The target was the ATP-cone domain of the transcriptional repressor NrdR from Delftia acidovorans.

Target sequence: PAIVKKDGRRIEYERAKLLGSFKIALRKRPVSTEQIDAAIERIEERLRNLGEREVLSSRLGEMVMRELKLLDKVGYIRYASVYRSFEDVDD

Starting nanobody, numbered sequentially along the chain: EVKLVESGGGLVQPGGSLRLSCAASGRTSNLMMMGWYRQTPGKQRDLVAGIDLIEVESYGDSVKGRFTISRDNTKNTVYLQMNSLKPEDTAVYYCAAVSLDESTGKLVFYWGQGTQVTVSS

Co-folded model of the target and the binder:
């Protein structure tokens, strides 16, 4: 499916982008490549089951966060902290 | 080490547009997010926009609807299109990139040198 932004811009779904996000967040964590691949497959199945030709990029981001939480709490916290810190750069 | 090089700042009239670019080089494979902050004299840096690896975008409230961030992953470059500029957008704009230190779990921020944007008639 096509990934769209709220303003109508379109990008193609790329599995490599999802894999990159998981790998960075889960680096040195006790999560196997098989577990990561299974999480990506669950996201891809969810995208197919929506039946929509277009999916918001923010919705894809929510799916990634959800899967990270299931895989490893530390990886999830790492990923979430990027957004929290990026929004609030106060020391 | 990540090096960030900004370009595209300048002087523009209210209502005008500018496009900022930021190219990242060095050890970029660990970057989770890139974006821009801005700083006016006497104030702390405020978030302008950010974009992650799957292109989820974040914006500061004062720029929503006027600024658009985009990313070219093949060049490790992010762009900020600034439309409908106002005098209050006058600031030094800093490119930022965030990586995760795998040993400590802490975020590491990288900053560019900043580019001046001045909106004045």
């Amino acid at each position: 499916p096509a990934i769209v932004k709220k303003d109508g811009r379109r990008i193609e779904y790329e599995r490599a982008k999802l894999l990159g996000s998981f790998k960075i967040a889960l680096r040195k964590r006790p999560v196997s490549t098989e577990q990561i691949d299974a999480a990506i497959e669950r996201i891809e199945e969810r995208l197919r089951n929506l039946g929509e030709r277009e999916v918001l990029s923010s919705r894809l981001g929510e799916m990634v966060m959800r899967e990270l939480k299931l895989l490893d709490k530390v990886g999830y916290i790492r990923y979430a902290s990027v957004y929290r810190s990026f929004e609030d750069v106060d020391d | 080490e990540v090096k960030l090089v900004e370009s595209g700042g300048g002087l523009v009239q209210p209502g005008g547009s500018l496009r900022l670019s930021c190219a990242a080089s060095g050890r970029t494979s660990n970057l989770m997010m890139m974006g821009w902050y801005r700083q006016t004299p006497g104030k702390q840096r405020d978030l302008v926009a950010g974009i992650d690896l799957i292109e989820v975008e974040s914006y500061g409230d004062s720029v929503k609807g006027r600024f658009t961030i985009s990313r070219d992953n093949t060049k490790n470059t992010v762009y900020l299109q600034m439309n409908s500029l106002k005098p209050e957008d006058t600031a030094v704009y800093y490119c930022a990139a965030v990586s995760l230190d795998e040993s400590t779990g802490k975020l590491v921020f990288y900053w560019g040198q900043g580019t001046q944007v001045t909106v004045s008639s």

All structures and outcomes were computed rather than measured, with each effect judged by comparing predicted interfaces.

The first variant combined E102D and G105Q in the binder's CDR3. Glu102 had rested against target Arg27 and Lys28, forming a salt bridge with the arginine, while Gly105 grazed target Arg78. The modelled interaction got stronger, and this variant became the incumbent, the design to build on. Asp102 kept the salt bridge and hydrogen-bonded to Lys28 through its backbone, and Gln105 hydrogen-bonded to Arg78. Either new bond could have helped.

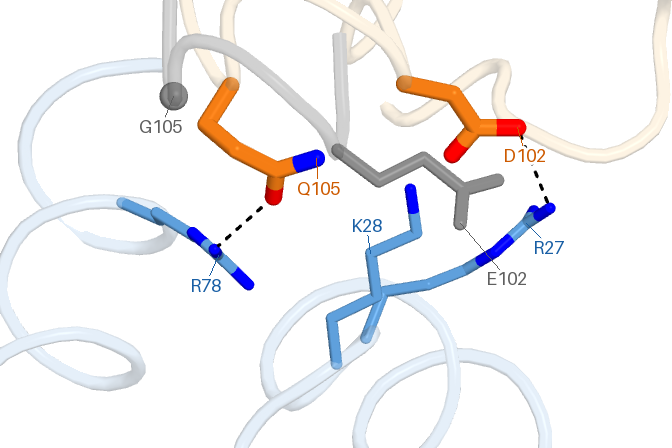
E102D and G105Q beside target Arg27, Lys28 and Arg78, with old side chains gray, new ones orange and target residues blue. Here and below, any dashes link polar atoms that lie close in one sampled model; only those that persist from model to model count as bonds in the text.

D52W and L107S replaced binder Asp52, which hydrogen-bonded to target Tyr83, and Leu107, which lay against target Ser81 and Val82. The predicted interaction weakened. Trp52 spread over target Tyr79, Val82, Tyr83 and Phe86, but binder Tyr37 lost its bond to the Phe86 backbone, and Ser107 hardly reached the target. Crowding by tryptophan and the loss of leucine's packing were both plausible causes.

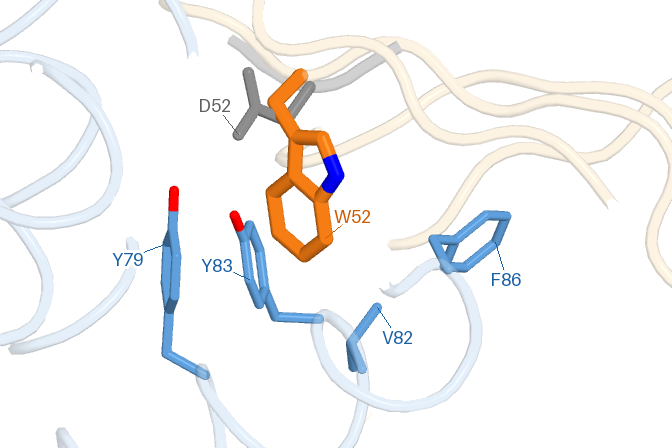
D52W with target Tyr79, Val82, Tyr83 and Phe86.

Next came E57D with F109Y. Binder Glu57 had formed salt bridges with target Lys5 and Arg9, and Phe109 had covered target Ser85, Phe86 and Val89. Modelled strength was essentially unchanged, so the incumbent stayed. Asp57 bonded to the backbone of target Lys6 and Asp7, though close to the latter's negative charge, and Tyr109 bonded to Ser85. The new hydrogen bonds may have roughly offset the lost contacts.

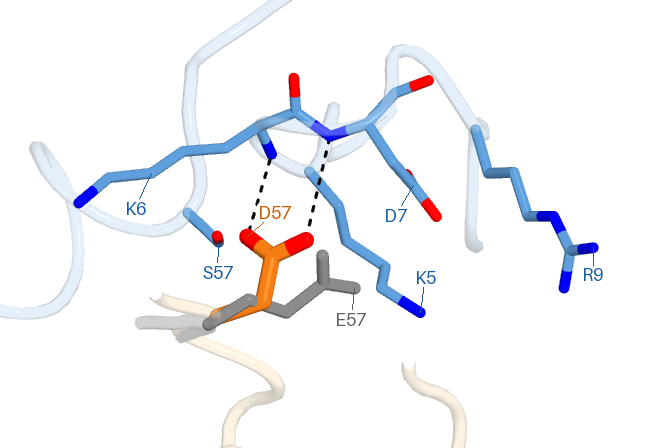
E57D with target Lys5, Lys6, Asp7 and Arg9.

L53S, D102I and F109L altered the binder's contact with target Ser21, its salt bridge to target Arg27 and its packing around target Phe86, respectively. The computed interaction became far weaker. No reliable binding arrangement emerged, so new contacts could not be read. Removing the acid opposite Arg27 was one possible cause among three.

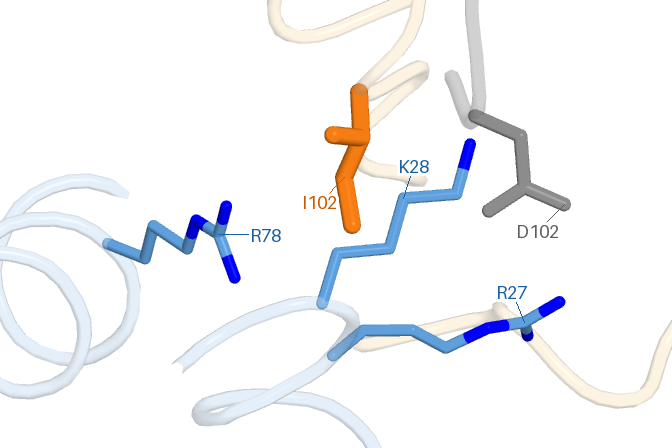
D102I, overlaid on the incumbent's pose, with target Arg27, Lys28 and Arg78.

Another variant paired G50I with D102Y. Binder Gly50 had only brushed target Phe86, whereas Asp102 engaged target Arg27 and Lys28. The result was a weaker modelled interaction. Ile50 reached target Tyr83 and Phe86, but binder Leu47 lost its hold on Phe86. Tyr102 bonded to the backbone of target Ile24 and leaned on target Arg27 and Arg78, perhaps a poor exchange for a salt bridge.

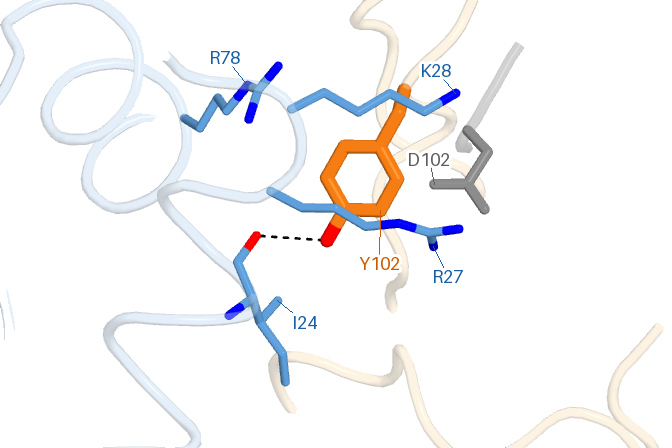
D102Y with target Ile24, Arg27, Lys28 and Arg78.

D52I and E55D changed two CDR2 acids: Asp52, the partner of target Tyr83, and Glu55, which formed salt bridges with target Lys5 and Lys17 and touched target Ile11. Predicted binding weakened sharply. Ile52 met target Val82, Tyr83 and Phe86 without a hydrogen bond, and the shorter Asp55 kept only the Lys17 salt bridge. Binder Tyr37 again lost its bond to Phe86, suggesting that hydrophobic bulk at position 52 disturbed its surroundings.

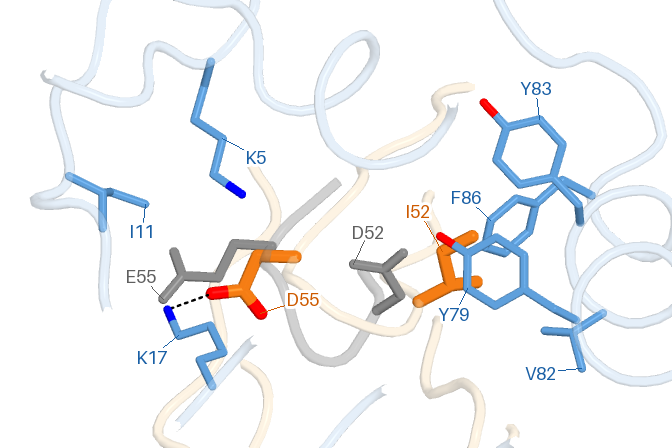
E55D and D52I with target Lys5, Lys17, Val82, Tyr83 and Phe86.

E55D was then tried with F109K, shortening the acid between target Lys5 and Lys17 and replacing the ring beside target Phe86. The modelled interaction held about level, and neither replacement was kept. Asp55 still paired with Lys17, while Lys109 hydrogen-bonded to the backbone of target Ser85 and Asp88. This made D52I the likelier cause of the preceding loss, unless the lysine was masking a cost of E55D.

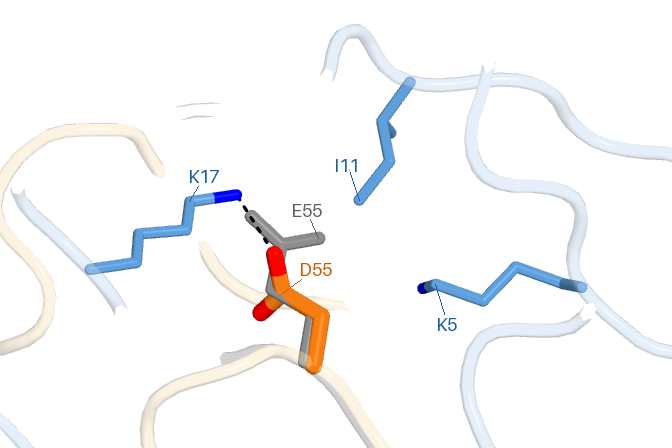
E55D with target Lys5, Ile11 and Lys17.

N30D, E55P and E57S came together. Binder Asn30 had hydrogen-bonded to target Arg27 in the starting design, and the two glutamates had paired with target Lys5, Arg9 and Lys17. The predicted interaction was much weaker, and the binder could not be placed with confidence. Stripping both acids from a basic patch may have been responsible, as may proline, which restricts the backbone and lacks an amide hydrogen.

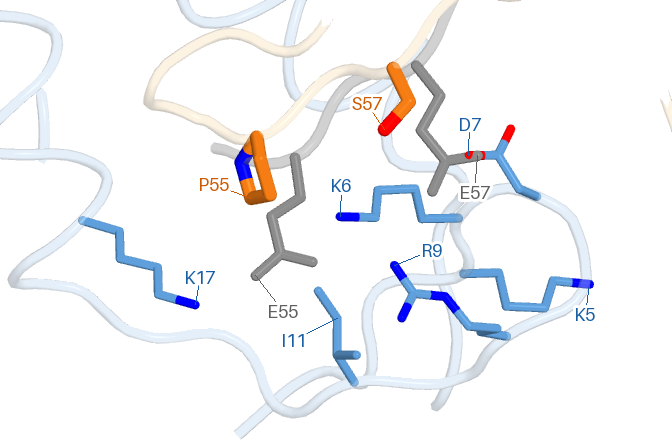
E55P and E57S with target Lys5, Arg9, Ile11 and Lys17.

L31I and S58I involved binder residues that only skimmed the target, Leu31 at its Ile24 and Ser58 at its Tyr83. The modelled interaction strengthened, and both replacements entered the incumbent. Ile31 remained marginal, although its neighbour Met32 gained contact with target Ala25. Ile58 settled against target Tyr83 and Phe86. Nonpolar cover for those rings was a plausible benefit, but the replacements were not tested separately.

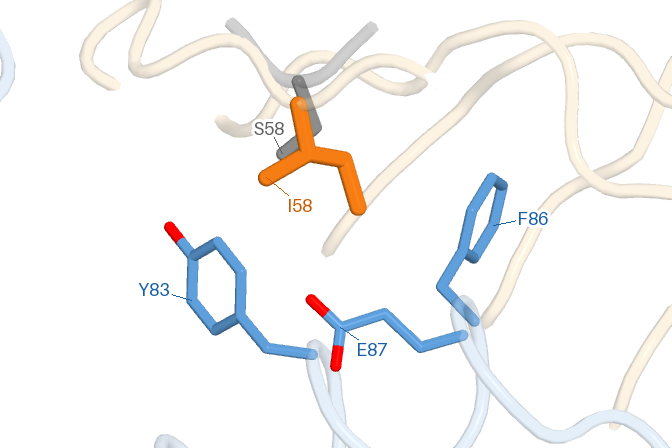
S58I with target Tyr83, Phe86 and Glu87.

On this background, E57A removed the acid facing target Lys5 and Arg9, while K106R changed a binder residue with no lasting target contact. Computed binding got weaker. Neither new side chain engaged the target steadily, and the backbone of binder Glu55 lost its bond to Lys5. The missing salt bridges may have mattered here, though an indirect effect of Arg106 could not be excluded.

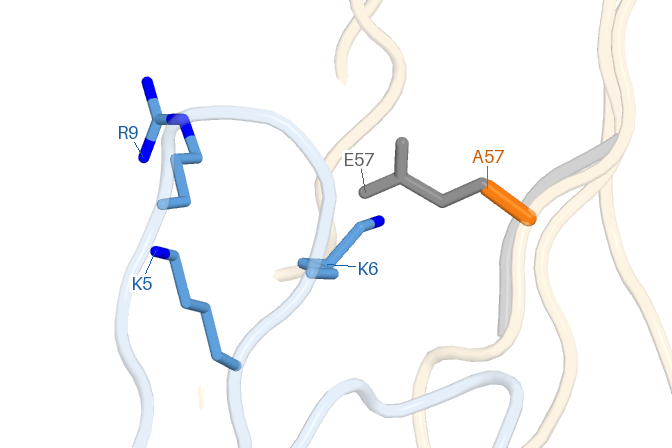
E57A with target Lys5, Lys6 and Arg9.

E57A was also combined with F109K, giving up the same salt bridges along with the ring against target Ser85, Phe86 and Val89. Predicted strength scarcely moved, leaving the incumbent in place. Lys109 bonded to the backbone of target Ser85 and Asp88 and touched target Asp91, while binder Tyr59 gained a bond to target Asp7. These contacts may have balanced the losses.

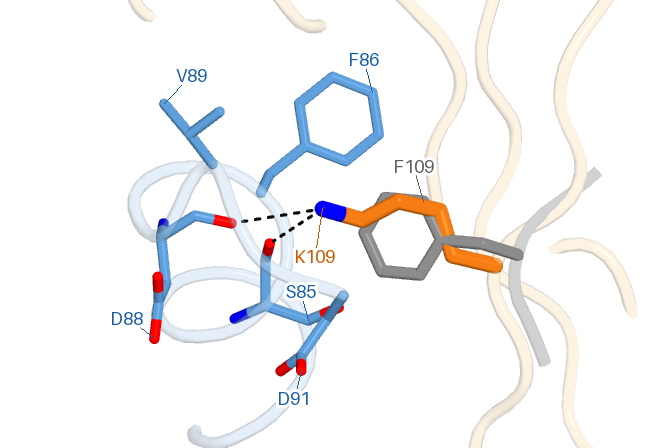
F109K with target Ser85, Phe86, Asp88, Val89 and Asp91.

D52T with E57A replaced the binder's partner for target Tyr83 and its acid opposite target Lys5 and Arg9. The modelled interaction was about as strong as that of the incumbent, which was retained. Thr52 stayed against Tyr83 without the hydrogen bond, and binder Val56 gained contact with target Ser57 and Tyr83. That bond therefore seemed dispensable when position 52 remained small and polar.

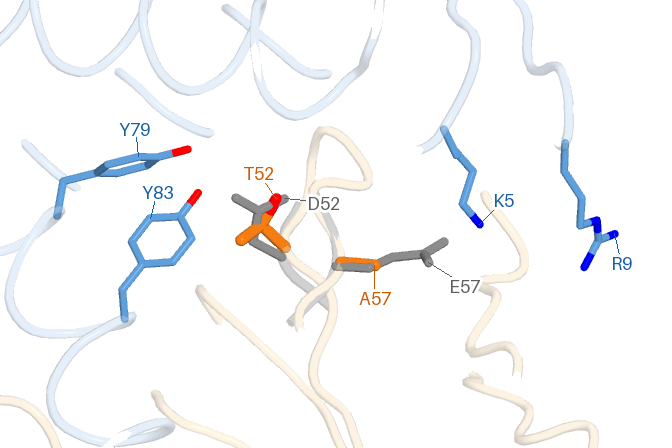
E57A and D52T with target Lys5, Arg9, Tyr79 and Tyr83.

D52Y and D102Q exchanged the binder aspartates that engaged target Tyr83 and Arg27. A large drop in predicted binding followed. Tyr52 bonded to the backbone of target Tyr79 and pressed on target Val82 and Tyr83, while Gln102 touched Arg27 without a salt bridge. Bulk at 52 and lost charge at 102 had each accompanied earlier declines, and both may have contributed.

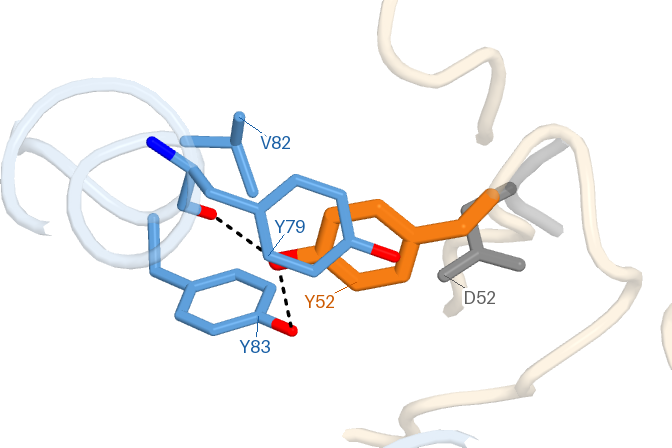
D52Y with target Tyr79, Val82 and Tyr83.

The next variant carried I54L, E55N and A96V. Binder Ile54 had nestled among target Lys17, Leu18 and Leu60, Glu55 had paired with target Lys5 and Lys17, and Ala96 had grazed target Phe86. The modelled interaction weakened greatly. Leu54 traded Leu60 for target Val64, Val96 met Phe86, and Asn55 made neither salt bridge. Since aspartate had once been tolerated at 55, the loss of charge was a reasonable suspect, though not an isolated one.

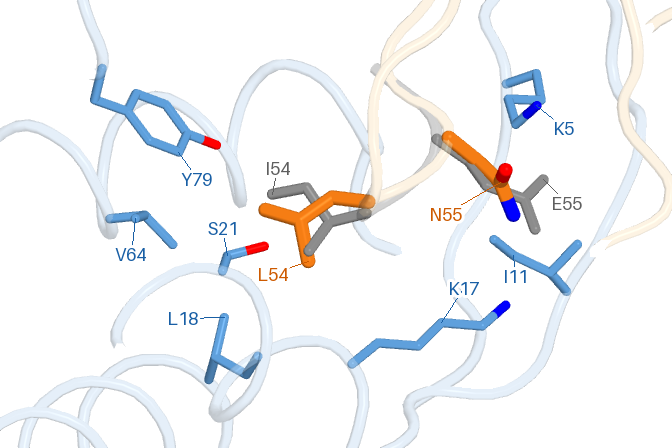
I54L and E55N with target Lys5, Ile11, Lys17, Leu18 and Val64.

E57Q and L100I neutralised the binder acid facing target Lys5 and Arg9 and reshaped the side chain lying on target Arg78. The computed interaction came out weaker. Gln57 hydrogen-bonded to target Lys6 and Asp7, and Ile100 kept the Arg78 contact. Elsewhere, binder Ile58 left target Tyr83 and binder Asp102 lost its bond to target Lys28, so the cost may have been spread across the interface.

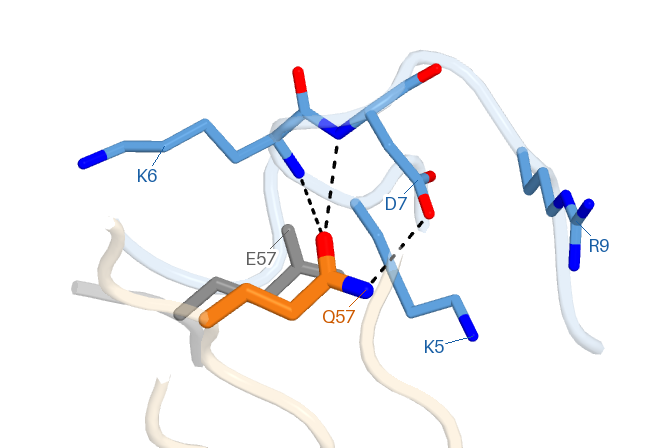
E57Q with target Lys5, Lys6, Asp7 and Arg9.

D52T, E57A and F109K were then combined, replacing the binder residues that bonded to target Tyr83, paired with target Lys5 and Arg9, and covered target Phe86. The modelled interaction grew stronger, and this variant became the incumbent. Thr52 rested on Tyr83, Ala57 made little contact, and Lys109 bonded to the backbone of target Ser85 and Asp88 while touching target Asp90. Binder Glu55 and Val56 engaged target Ser57, and binder Tyr59 bonded to target Asp7.

Lysine plausibly suited the target's acidic tail. Yet E57A with either partner alone had brought no gain, so the benefit appeared to depend on the combination, for reasons the contacts did not make clear.

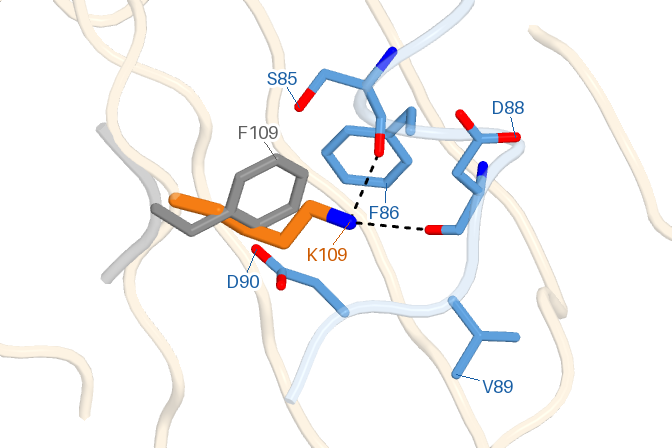
F109K with target Ser85, Phe86, Asp88, Val89 and Asp90.

That variant was the best overall, with a predicted interaction far stronger than the starting nanobody's. It carried L31I, D52T, E57A, S58I, E102D, G105Q and F109K.

Final sequence: EVKLVESGGGLVQPGGSLRLSCAASGRTSNIMMMGWYRQTPGKQRDLVAGITLIEVAIYGDSVKGRFTISRDNTKNTVYLQMNSLKPEDTAVYYCAAVSLDDSTQKLVKYWGQGTQVTVSS

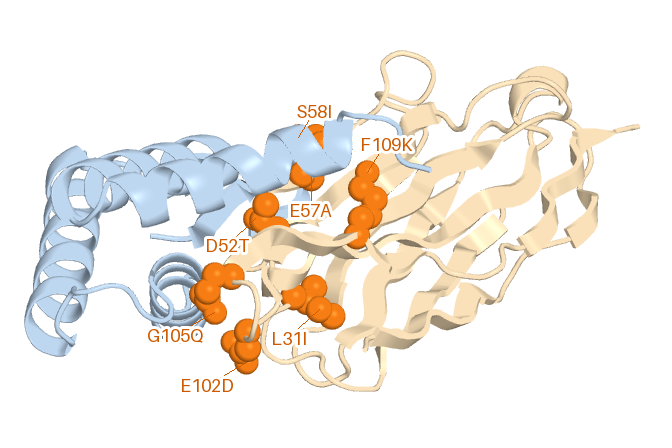
The whole final complex, with the target pale blue, the binder pale orange and side chains that differ from the start as orange spheres.

Taken together, the predictions favored a nonpolar centre flanked by complementary charges. Binder Met32, Met33, Tyr37, Leu47, Val98 and Leu107 covered the target helix bearing Tyr79, Val82 and Phe86, while binder Ile54 sat against target Leu18 and Leu60. Most of these positions were never varied, so their importance was inferred from contacts. Around them, the favored binder had an acid at 55 for target Lys5 and Lys17, an acid at 102 for target Arg27, and a small polar residue at 52 beside target Tyr83. Lysine at 109, facing the acidic tail, was favored together with threonine at 52 and alanine at 57.

The changes to avoid were large or strongly hydrophobic side chains at 52 and loss of negative charge at 55 or 102. Every variant with one of these had a weaker modelled interaction, although each also carried other replacements.